# Interface substitutions in a minibinder against ribose 5-phosphate isomerase B

Target, ribose 5-phosphate isomerase B from unclassified Elusimicrobiota: MIIAISSDHAGYKLKTQLVEILSKEYKIIDFGTFSEESCDYPYYAKKVAEAVQKGESDRGILLCSTGEGMCIVANKFKGIRAGVCFSDETARLLSEHNFANIICFPTRIKINNIEITAELLYKWTKIWLSTKNSDEERHKRRIEQIKLIEEENFK

Starting minibinder, 78 residues: GQDQSDEMIKLSQEFQKGNYPYLIQILKKLAESIDDLPLDEQDRKYFQEALKYYKKNPKNAPKEVDELADEIIKKLSQ

Predicted complex (target, then binder):
């Protein structure tokens, strides 16, 4: 399994730590950023979204302050289903129900007074990657509806 | 744009694998073509930062890898 990963400057430290952990189990392509210097998150989200869209990576991971900006950018790409993960349950449901091929993590917020750590992001990544897409017809149907929306709005 | 993503994927993969003969081929091609690529300021900065990052942690890379990366970084600084 090949995983593409990127972050903006807010996610740089946690991305680096997560890459170190994940590279023991997966082939990782790190698209940056490569320092804490302020940068524009759309540039880095685009690189991961393109890699997943083209099938050069199987999955993508995006990190920024809240996870939302990079998620917005990723969803501008046809065939990408990106979602923000903020719990064990959302890590599972993003795979099981939404068939997410890109997961987006917050890095600079606390969730229920829990600090976001590389170990927590690793746990959520494992849940997401190990959870199968549902075989239920209603979930498959909704994914097909997303594809139809893409065909109507993207060239 | 799109070609830059493909080049970065190849570059990242080969640095991580330590496949230096193939990495040298990629870097040579990039060095020869970099002046002809329609790179904006953001793309130039990106490639410079990426090359500097990967140079810092070579797995016993041949000197030629460092020399090619430095050549490309210099060209991007024009």
């Amino acid at each position: 399994m090949i995983i593409a990963i990127s972050s903006d400057h807010a996610g740089y430290k946690l991305k680096t730590q997560l890459v170190e952990i994940l590279s023991k189990e997966y082939k990782i392509i790190d698209f940056g950023t490569f320092s804490e210097e302020s940068c524009d998150y759309p540039y880095y989200a685009k690189k991961v979204a393109e890699a997943v869209q083209k099938g050069e990576s199987d999955r993508g991971i995006l990190l920024c302050s809240t996870g939302e900006g990079m998620c917005i950018v990723a969803n501008k790409f046809k065939g990408i289903r990106a979602g923000v993960c903020f719990s064990d349950e959302t890590a599972r449901l993003l795979s099981e129900h939404n068939f997410a091929n890109i997961i987006c993590f917050p890095t600079r917020i606390k969730i229920n007074n829990i600090e976001i750590t590389a170990e927590l992001l690793y746990k959520w990544t494992k849940i997401w990657l190990s959870t199968k897409n549902s075989d239920e017809e209603r979930h498959k149907r909704r994914i097909e509806q997303i594809k139809l929306i893409e065909e109507e709005n993207f060239k | 744009g799109q070609d830059q993503s493909d080049e970065m994927i190849k570059l990242s993969q080969e640095f991580q694998k330590g496949n230096y003969p193939y990495l040298i081929q990629i870097l040579k091609k990039l060095a020869e073509s970099i002046d002809d690529l329609p790179l904006d300021e953001q793309d130039r900065k990106y490639f410079q930062e990426a090359l500097k990052y990967y140079k810092k942690n070579p797995k016993n890379a041949p000197k030629e890898v460092d020399e090619l990366a430095d050549e490309i970084i210099k060209k991007l600084s024009q």

The target site comprises a strand (K27 to D30), the following loop (including F31, F34 and E37), a helical face (Y43, Y44, K47, E50 and K54) and nearby E56. The binder approaches through helices 1 and 3. All structures and binding changes described here are computed, and none has been checked by measurement.

Each mutant is compared with the template, the best design so far, which is initially the starting sequence. Residues belong to the binder unless marked as the target's.

## Q42R+E49I

In helix 3, Q42 rests against target Y43, and E49 lies near the like charge of target E37. The pair is predicted to diminish binding. The mutant has no reliably modelled pose, so contacts cannot explain the result.

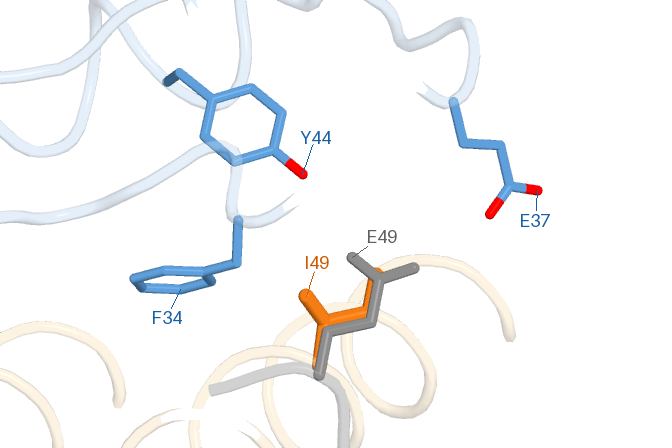
E49I, overlaid on the template's pose near target F34, E37 and Y44, with the old side chain gray, the new one orange and target residues blue. Throughout, dashed lines are the polar contacts of just the one model drawn; the text goes by what most predictions agree on, which may be fewer bonds.

## D43W+K45A

D43 hydrogen-bonds to target Y43, while K45 forms a salt bridge with target E37. Replacing both is predicted to diminish binding. No dependable pose emerges, but removing two polar anchors from helix 3 is a plausible cause.

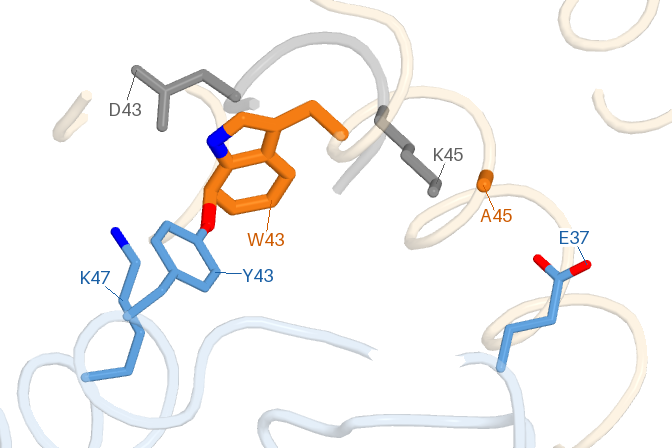
D43W+K45A beside target E37, Y43 and K47.

## Y46N+Y54I

Y46 hydrogen-bonds to the backbone of target F31 and nestles among target F31, F34, Y43, Y44 and K47. Y54 bonds to the backbone of target D30. Predicted binding is essentially unchanged, and the template stays.

N46 keeps the backbone bond and the contact with target Y43, whereas I54 has no steady partner. D43 gains a salt bridge to target K47, which may offset the lost aromatic packing.

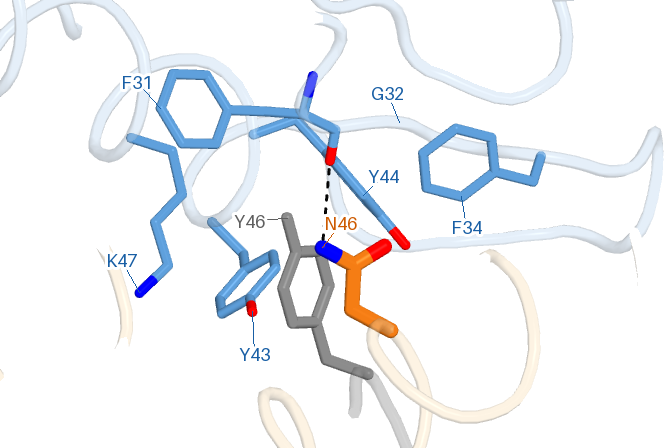
Y46N among target F31, F34, Y43, Y44 and K47.

## Q42F+Y53V

Q42 contacts target Y43, and Y53 lies against target F34. This mutant is predicted to diminish binding, and its placement is uncertain. Valine may be too short to replace the ring against target F34, although its effect cannot be separated from that of F42.

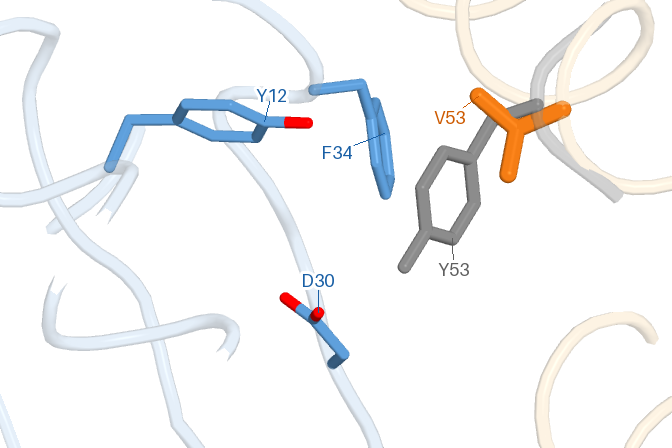
Y53V, overlaid on the template's pose near target Y12, D30 and F34.

## S5D+E49D

S5, in helix 1, only grazes target F31, K47, E50 and A51, and E49 sits near target E37. The substitutions leave predicted binding about level and are not kept.

The shorter D49 is clear of target E37 and brushes target F34, but D5 lies near target E50, and M8 loses its packing on target F31. One charge repulsion appears to replace another.

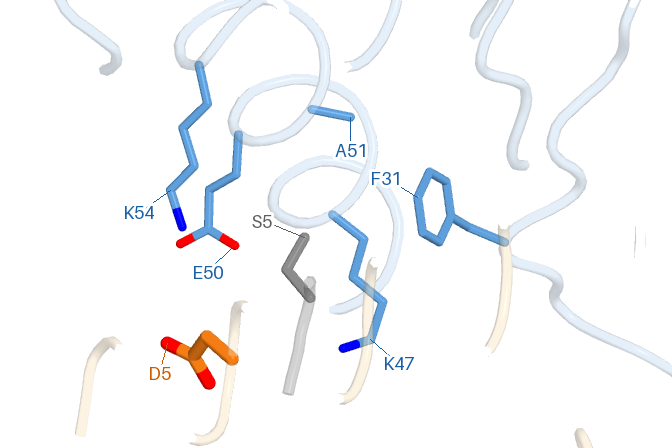
S5D near target F31, K47, E50 and K54.

## D6Y+Y46Q

D6 forms a salt bridge with target K54, close to acidic target E56. Y46 occupies the target's aromatic patch and bonds to the backbone of target F31. Together the substitutions are predicted to diminish binding. Without a trustworthy pose, the loss of the salt bridge and ring packing is only a possible explanation.

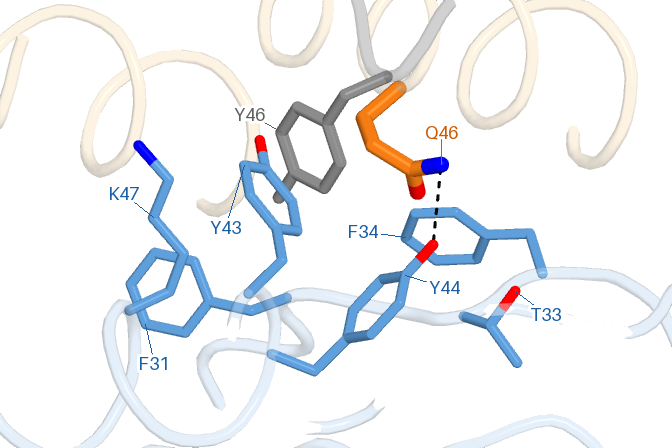
Y46Q among target F31, F34, Y43 and Y44.

## Q2E+D6S

Q2 makes marginal contact with target K54, and D6 lies by target K54 and E56. No appreciable change in binding is predicted, so the template is retained.

E2 finds no stable partner, and S6 only skims target E56. Removing the aspartate takes away both an attraction and a repulsion, which may roughly cancel.

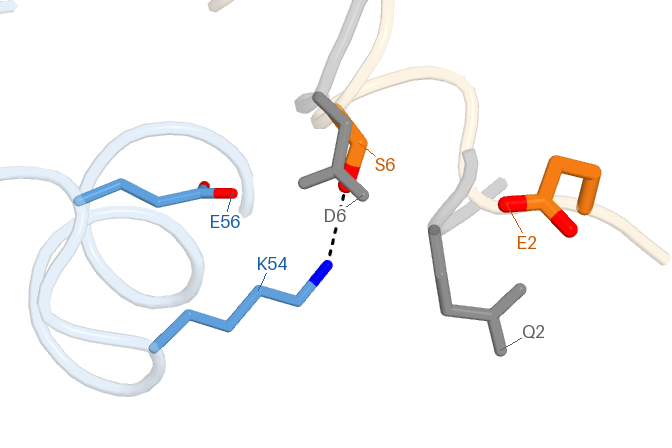
Q2E+D6S beside target K54 and E56.

## I9R+Y46N

I9, in helix 1, packs against target I29, F31, A51 and E56, while Y46 sits in the target's aromatic patch. The combination is predicted to boost binding and becomes the template.

R9 retains contact with target I29, and N46 again holds the target's F31 backbone and Y43. S5 gains a hydrogen bond to target E56, M8 reaches target F34, and D43 pairs with target K47, although Y54 loses its backbone bond. That salt bridge appears in both Y46N mutants, suggesting that the smaller residue makes room for it. Arginine may also suit the nearby target E56, but neither substitution is tested alone.

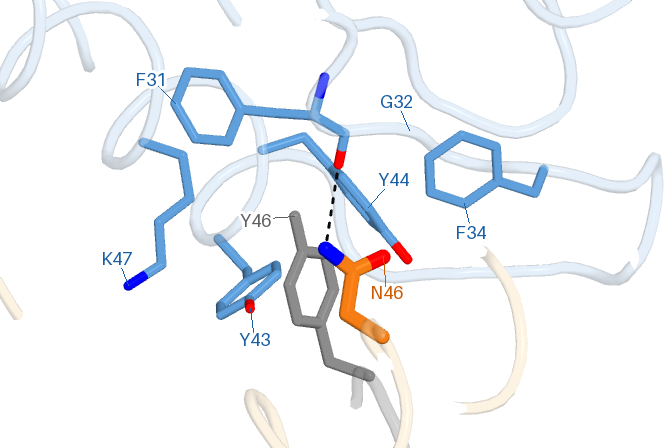
Y46N with target F31, G32, F34, Y43 and K47.

## Q13L+E49Q

In the new template, Q13 lightly touches target K27 and I28, and E49 rests on target F34. This pair is predicted to boost binding, and both substitutions are carried forward.

L13 packs against target K27 and I29, and Q49 hydrogen-bonds to target E37. At the N-terminus, the G1 backbone and S5 now bond to target K47, with S5 leaving target E56, and Q2 bonds to target K54. Leucine probably suits the strand's nonpolar surface, while an amide can donate a hydrogen bond to a carboxylate that glutamate would repel.

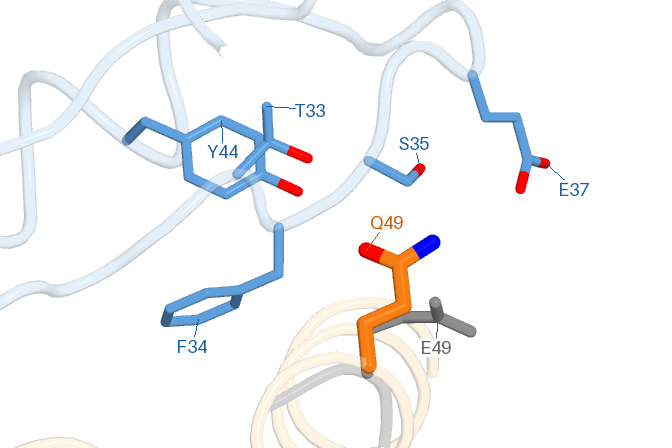
E49Q beside target F34, S35 and E37.

## Q42Y+Y54I

Q42 leans on target Y43, and Y54 now has only a glancing contact with target F34. The mutant is predicted to diminish binding sharply.

Y42 keeps the contact with target Y43 and adds hydrogen bonds to target D40, while I54 has no lasting contact. However, the G1 backbone and Q4 lose their bonds to target K47, and Q2 loses its bond to target E56. Because Y54I was tolerated alongside Y46N, the larger residue at 42 is the likelier cause, perhaps by shifting the binder.

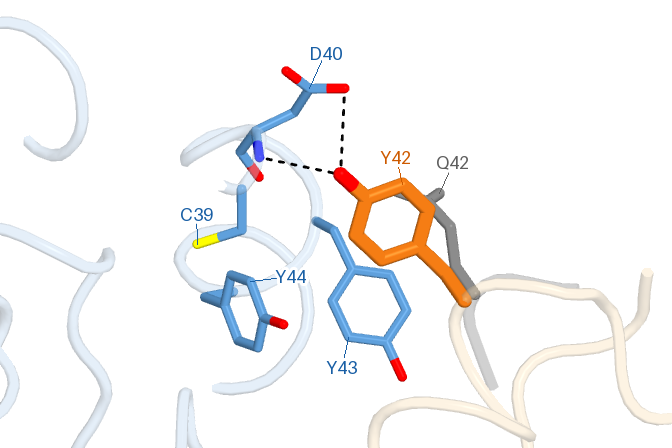
Q42Y near target D40, Y43 and Y44.

## S5V+R9K

S5 hydrogen-bonds to target K47, and R9 lies against target I29. Changing both is predicted to diminish binding.

K9 preserves the contact with target I29, and V5 packs against target F31 and E56. G1 releases target K47, L13 leaves target I29, and K45 loses its salt bridge to target E37. Valine's added packing seems a poor substitute for the serine hydroxyl, though K9 may contribute.

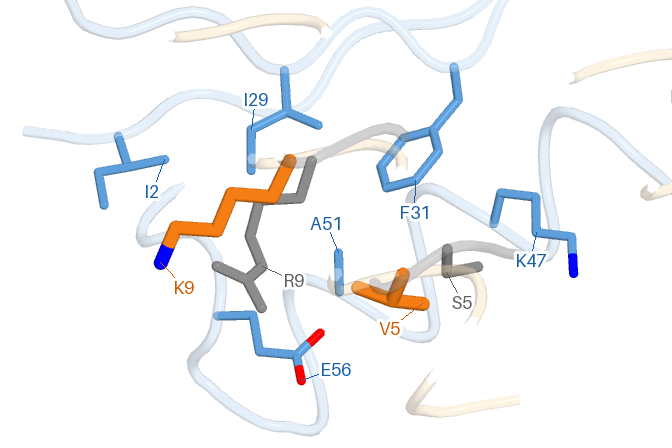
S5V+R9K with target I29, F31, K47 and E56.

## N46M+A50Y

N46 bonds to the backbone of target F31 and touches target Y43, while A50 abuts target F34. Predicted binding is greatly diminished.

Both new side chains contact target F34, but methionine does not reproduce the backbone bond. G1 and Q4 lose their bonds to target K47, and Q49 its bond to target E37, while Q16 gains backbone bonds to target S23 and Y26. Extra bulk against the loop may displace the binder.

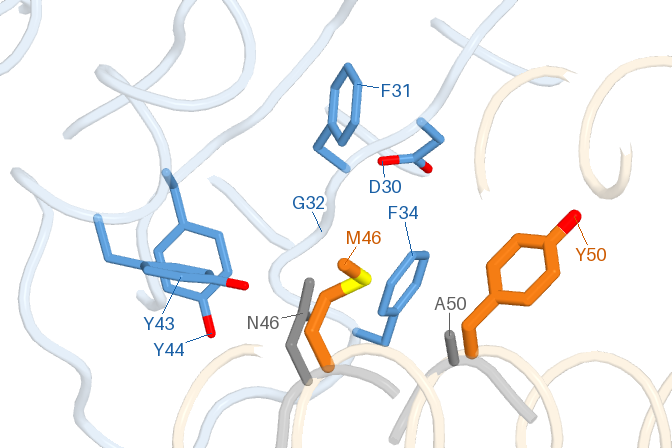
N46M+A50Y beside target F31, F34 and Y43.

## Q2E+Q16Y

Q2 now hydrogen-bonds to target K54 and E56. Q16 packs against target I28 and bonds to its backbone. These substitutions are predicted to diminish binding substantially.

Y16 instead contacts target V19 and S23 and bonds to target D30. E2 has no steady contact, and G1 loses target K47. Q2E was tolerated alongside D6S when Q2 was scarcely engaged, so it may cost more in this template, or Y16 may be responsible.

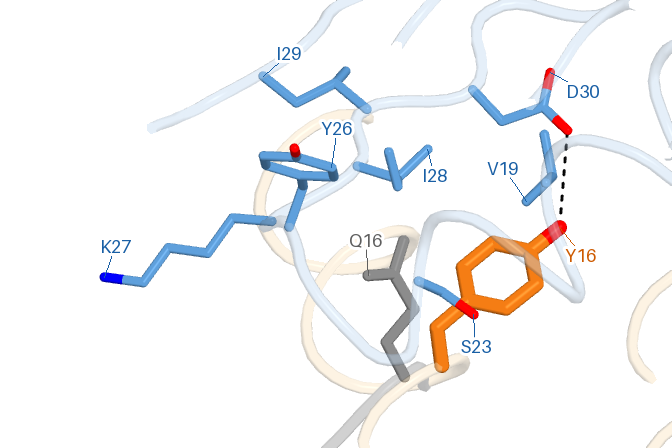
Q16Y near target V19, S23, I28 and D30.

## S5V+M8L

S5 bonds to target K47, and M8 spans target F31 and F34. The pair is predicted to diminish binding by a wide margin.

V5 and L8 each pack only against target F31. As in the other S5V mutant, G1 loses target K47 and L13 loses target I29, which implicates valine. The larger penalty here may reflect branched leucine's failure to reach target F34.

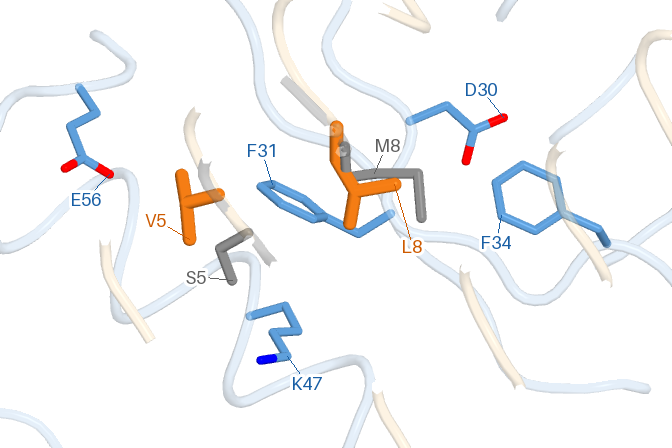
S5V+M8L beside target F31, F34 and K47.

## G1E+Q2N

The G1 backbone bonds to target K47, and Q2 reaches target K54 and E56. Altering this end of the binder is predicted to diminish binding.

E1 makes no persistent contact, N2 merely brushes target K47, and S5 loses its bond to that lysine. The terminus may need glycine's flexibility, glutamine's length, or both.

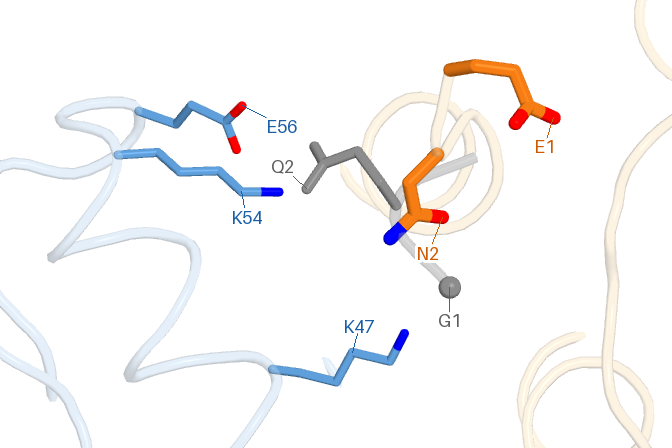
G1E+Q2N near target K47, K54 and E56.

## M8V+Y53I

M8 covers target F31 and F34, while Y53 contacts target T16 and F34. This mutant is predicted to diminish binding severely and cannot be placed with confidence. The smaller, β-branched replacements may leave target F34 poorly covered by both helices.

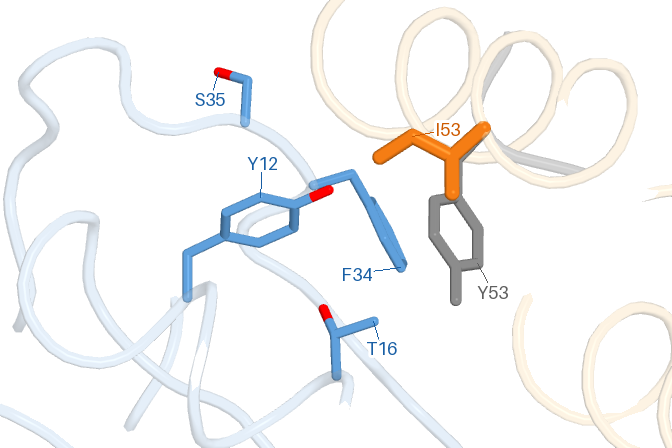
Y53I near target Y12, T16 and F34.

## S5L+Q16V

S5 hydrogen-bonds to target K47, and Q16 to the backbone of target I28. Binding is predicted to be strongly diminished. The modelled pose is too uncertain to interpret, but neither aliphatic side chain could supply those hydrogen bonds.

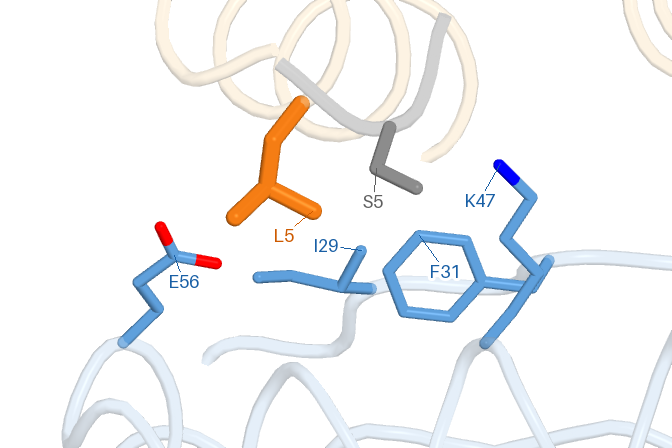
S5L with target I29, F31, K47 and E56.

## K17A+Y22K

Neither K17, in helix 1, nor Y22, in helix 2, steadily contacts the target. The pair is predicted to boost binding greatly and becomes the template.

A17 and K22 also lack steady contacts, and hydrogen bonds are lost from Q2 to target E56, Q16 to target I28, and Q49 to target E37. The contacts do not explain the gain. An effect on the binder's own fold, such as alanine's preference for helices, is possible.

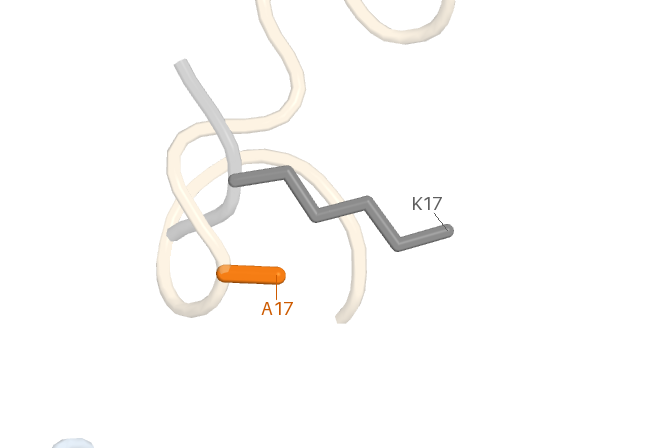
K17A, with no target residue near enough to be drawn.

## I9R+Q13L+K17A+Y22K+Y46N+E49Q

The best design overall carries these substitutions. Its interface is modelled with confidence, and it is predicted to bind far better than the starting minibinder.

Final sequence: GQDQSDEMRKLSLEFQAGNYPKLIQILKKLAESIDDLPLDEQDRKNFQQALKYYKKNPKNAPKEVDELADEIIKKLSQ

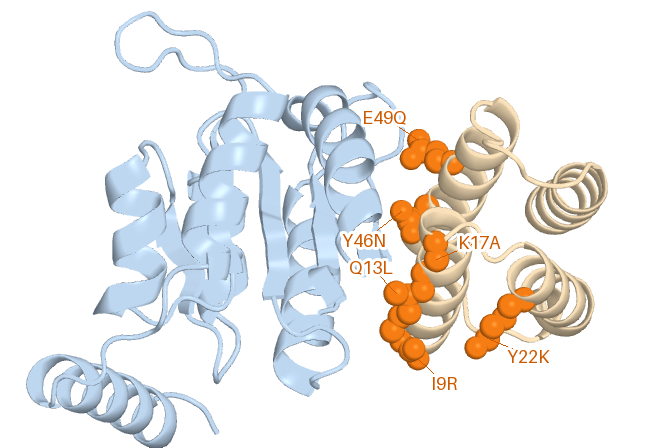
The final complex, with the target pale blue, the binder pale orange and side chains that differ from the start as orange spheres.

## What the predictions favor

Because substitutions come in pairs, preferences at single positions are inferences. In helix 1, the predictions favor a flexible, polar start, with G1, Q4 and a small S5 hydrogen-bonding to target K47, and Q2 reaching target K54. A long, flexible M8 covers target F31 and F34. R9 packs against target I29 and, in the final model, forms a salt bridge with target E56. S12, nonpolar L13 and Q16 follow the target strand.

In helix 3, they favor Q42 against target Y43, acidic D43 opposite target K47, and basic K45 opposite target E37. A compact amide at 46 bonds to the backbone of target F31, while neutral Q49, small A50 and aromatic Y53 surround target F34.

The predictions argue against larger residues at 42 and 50, aliphatic residues at 5, shorter branched ones at 8 and 53, and replacing Q16 with tyrosine or valine. New local contacts do not compensate in mutants that loosen the N-terminal hold on target K47. Positions outside the interface, such as 17 and 22, also merit attention, since changing them can markedly boost predicted binding.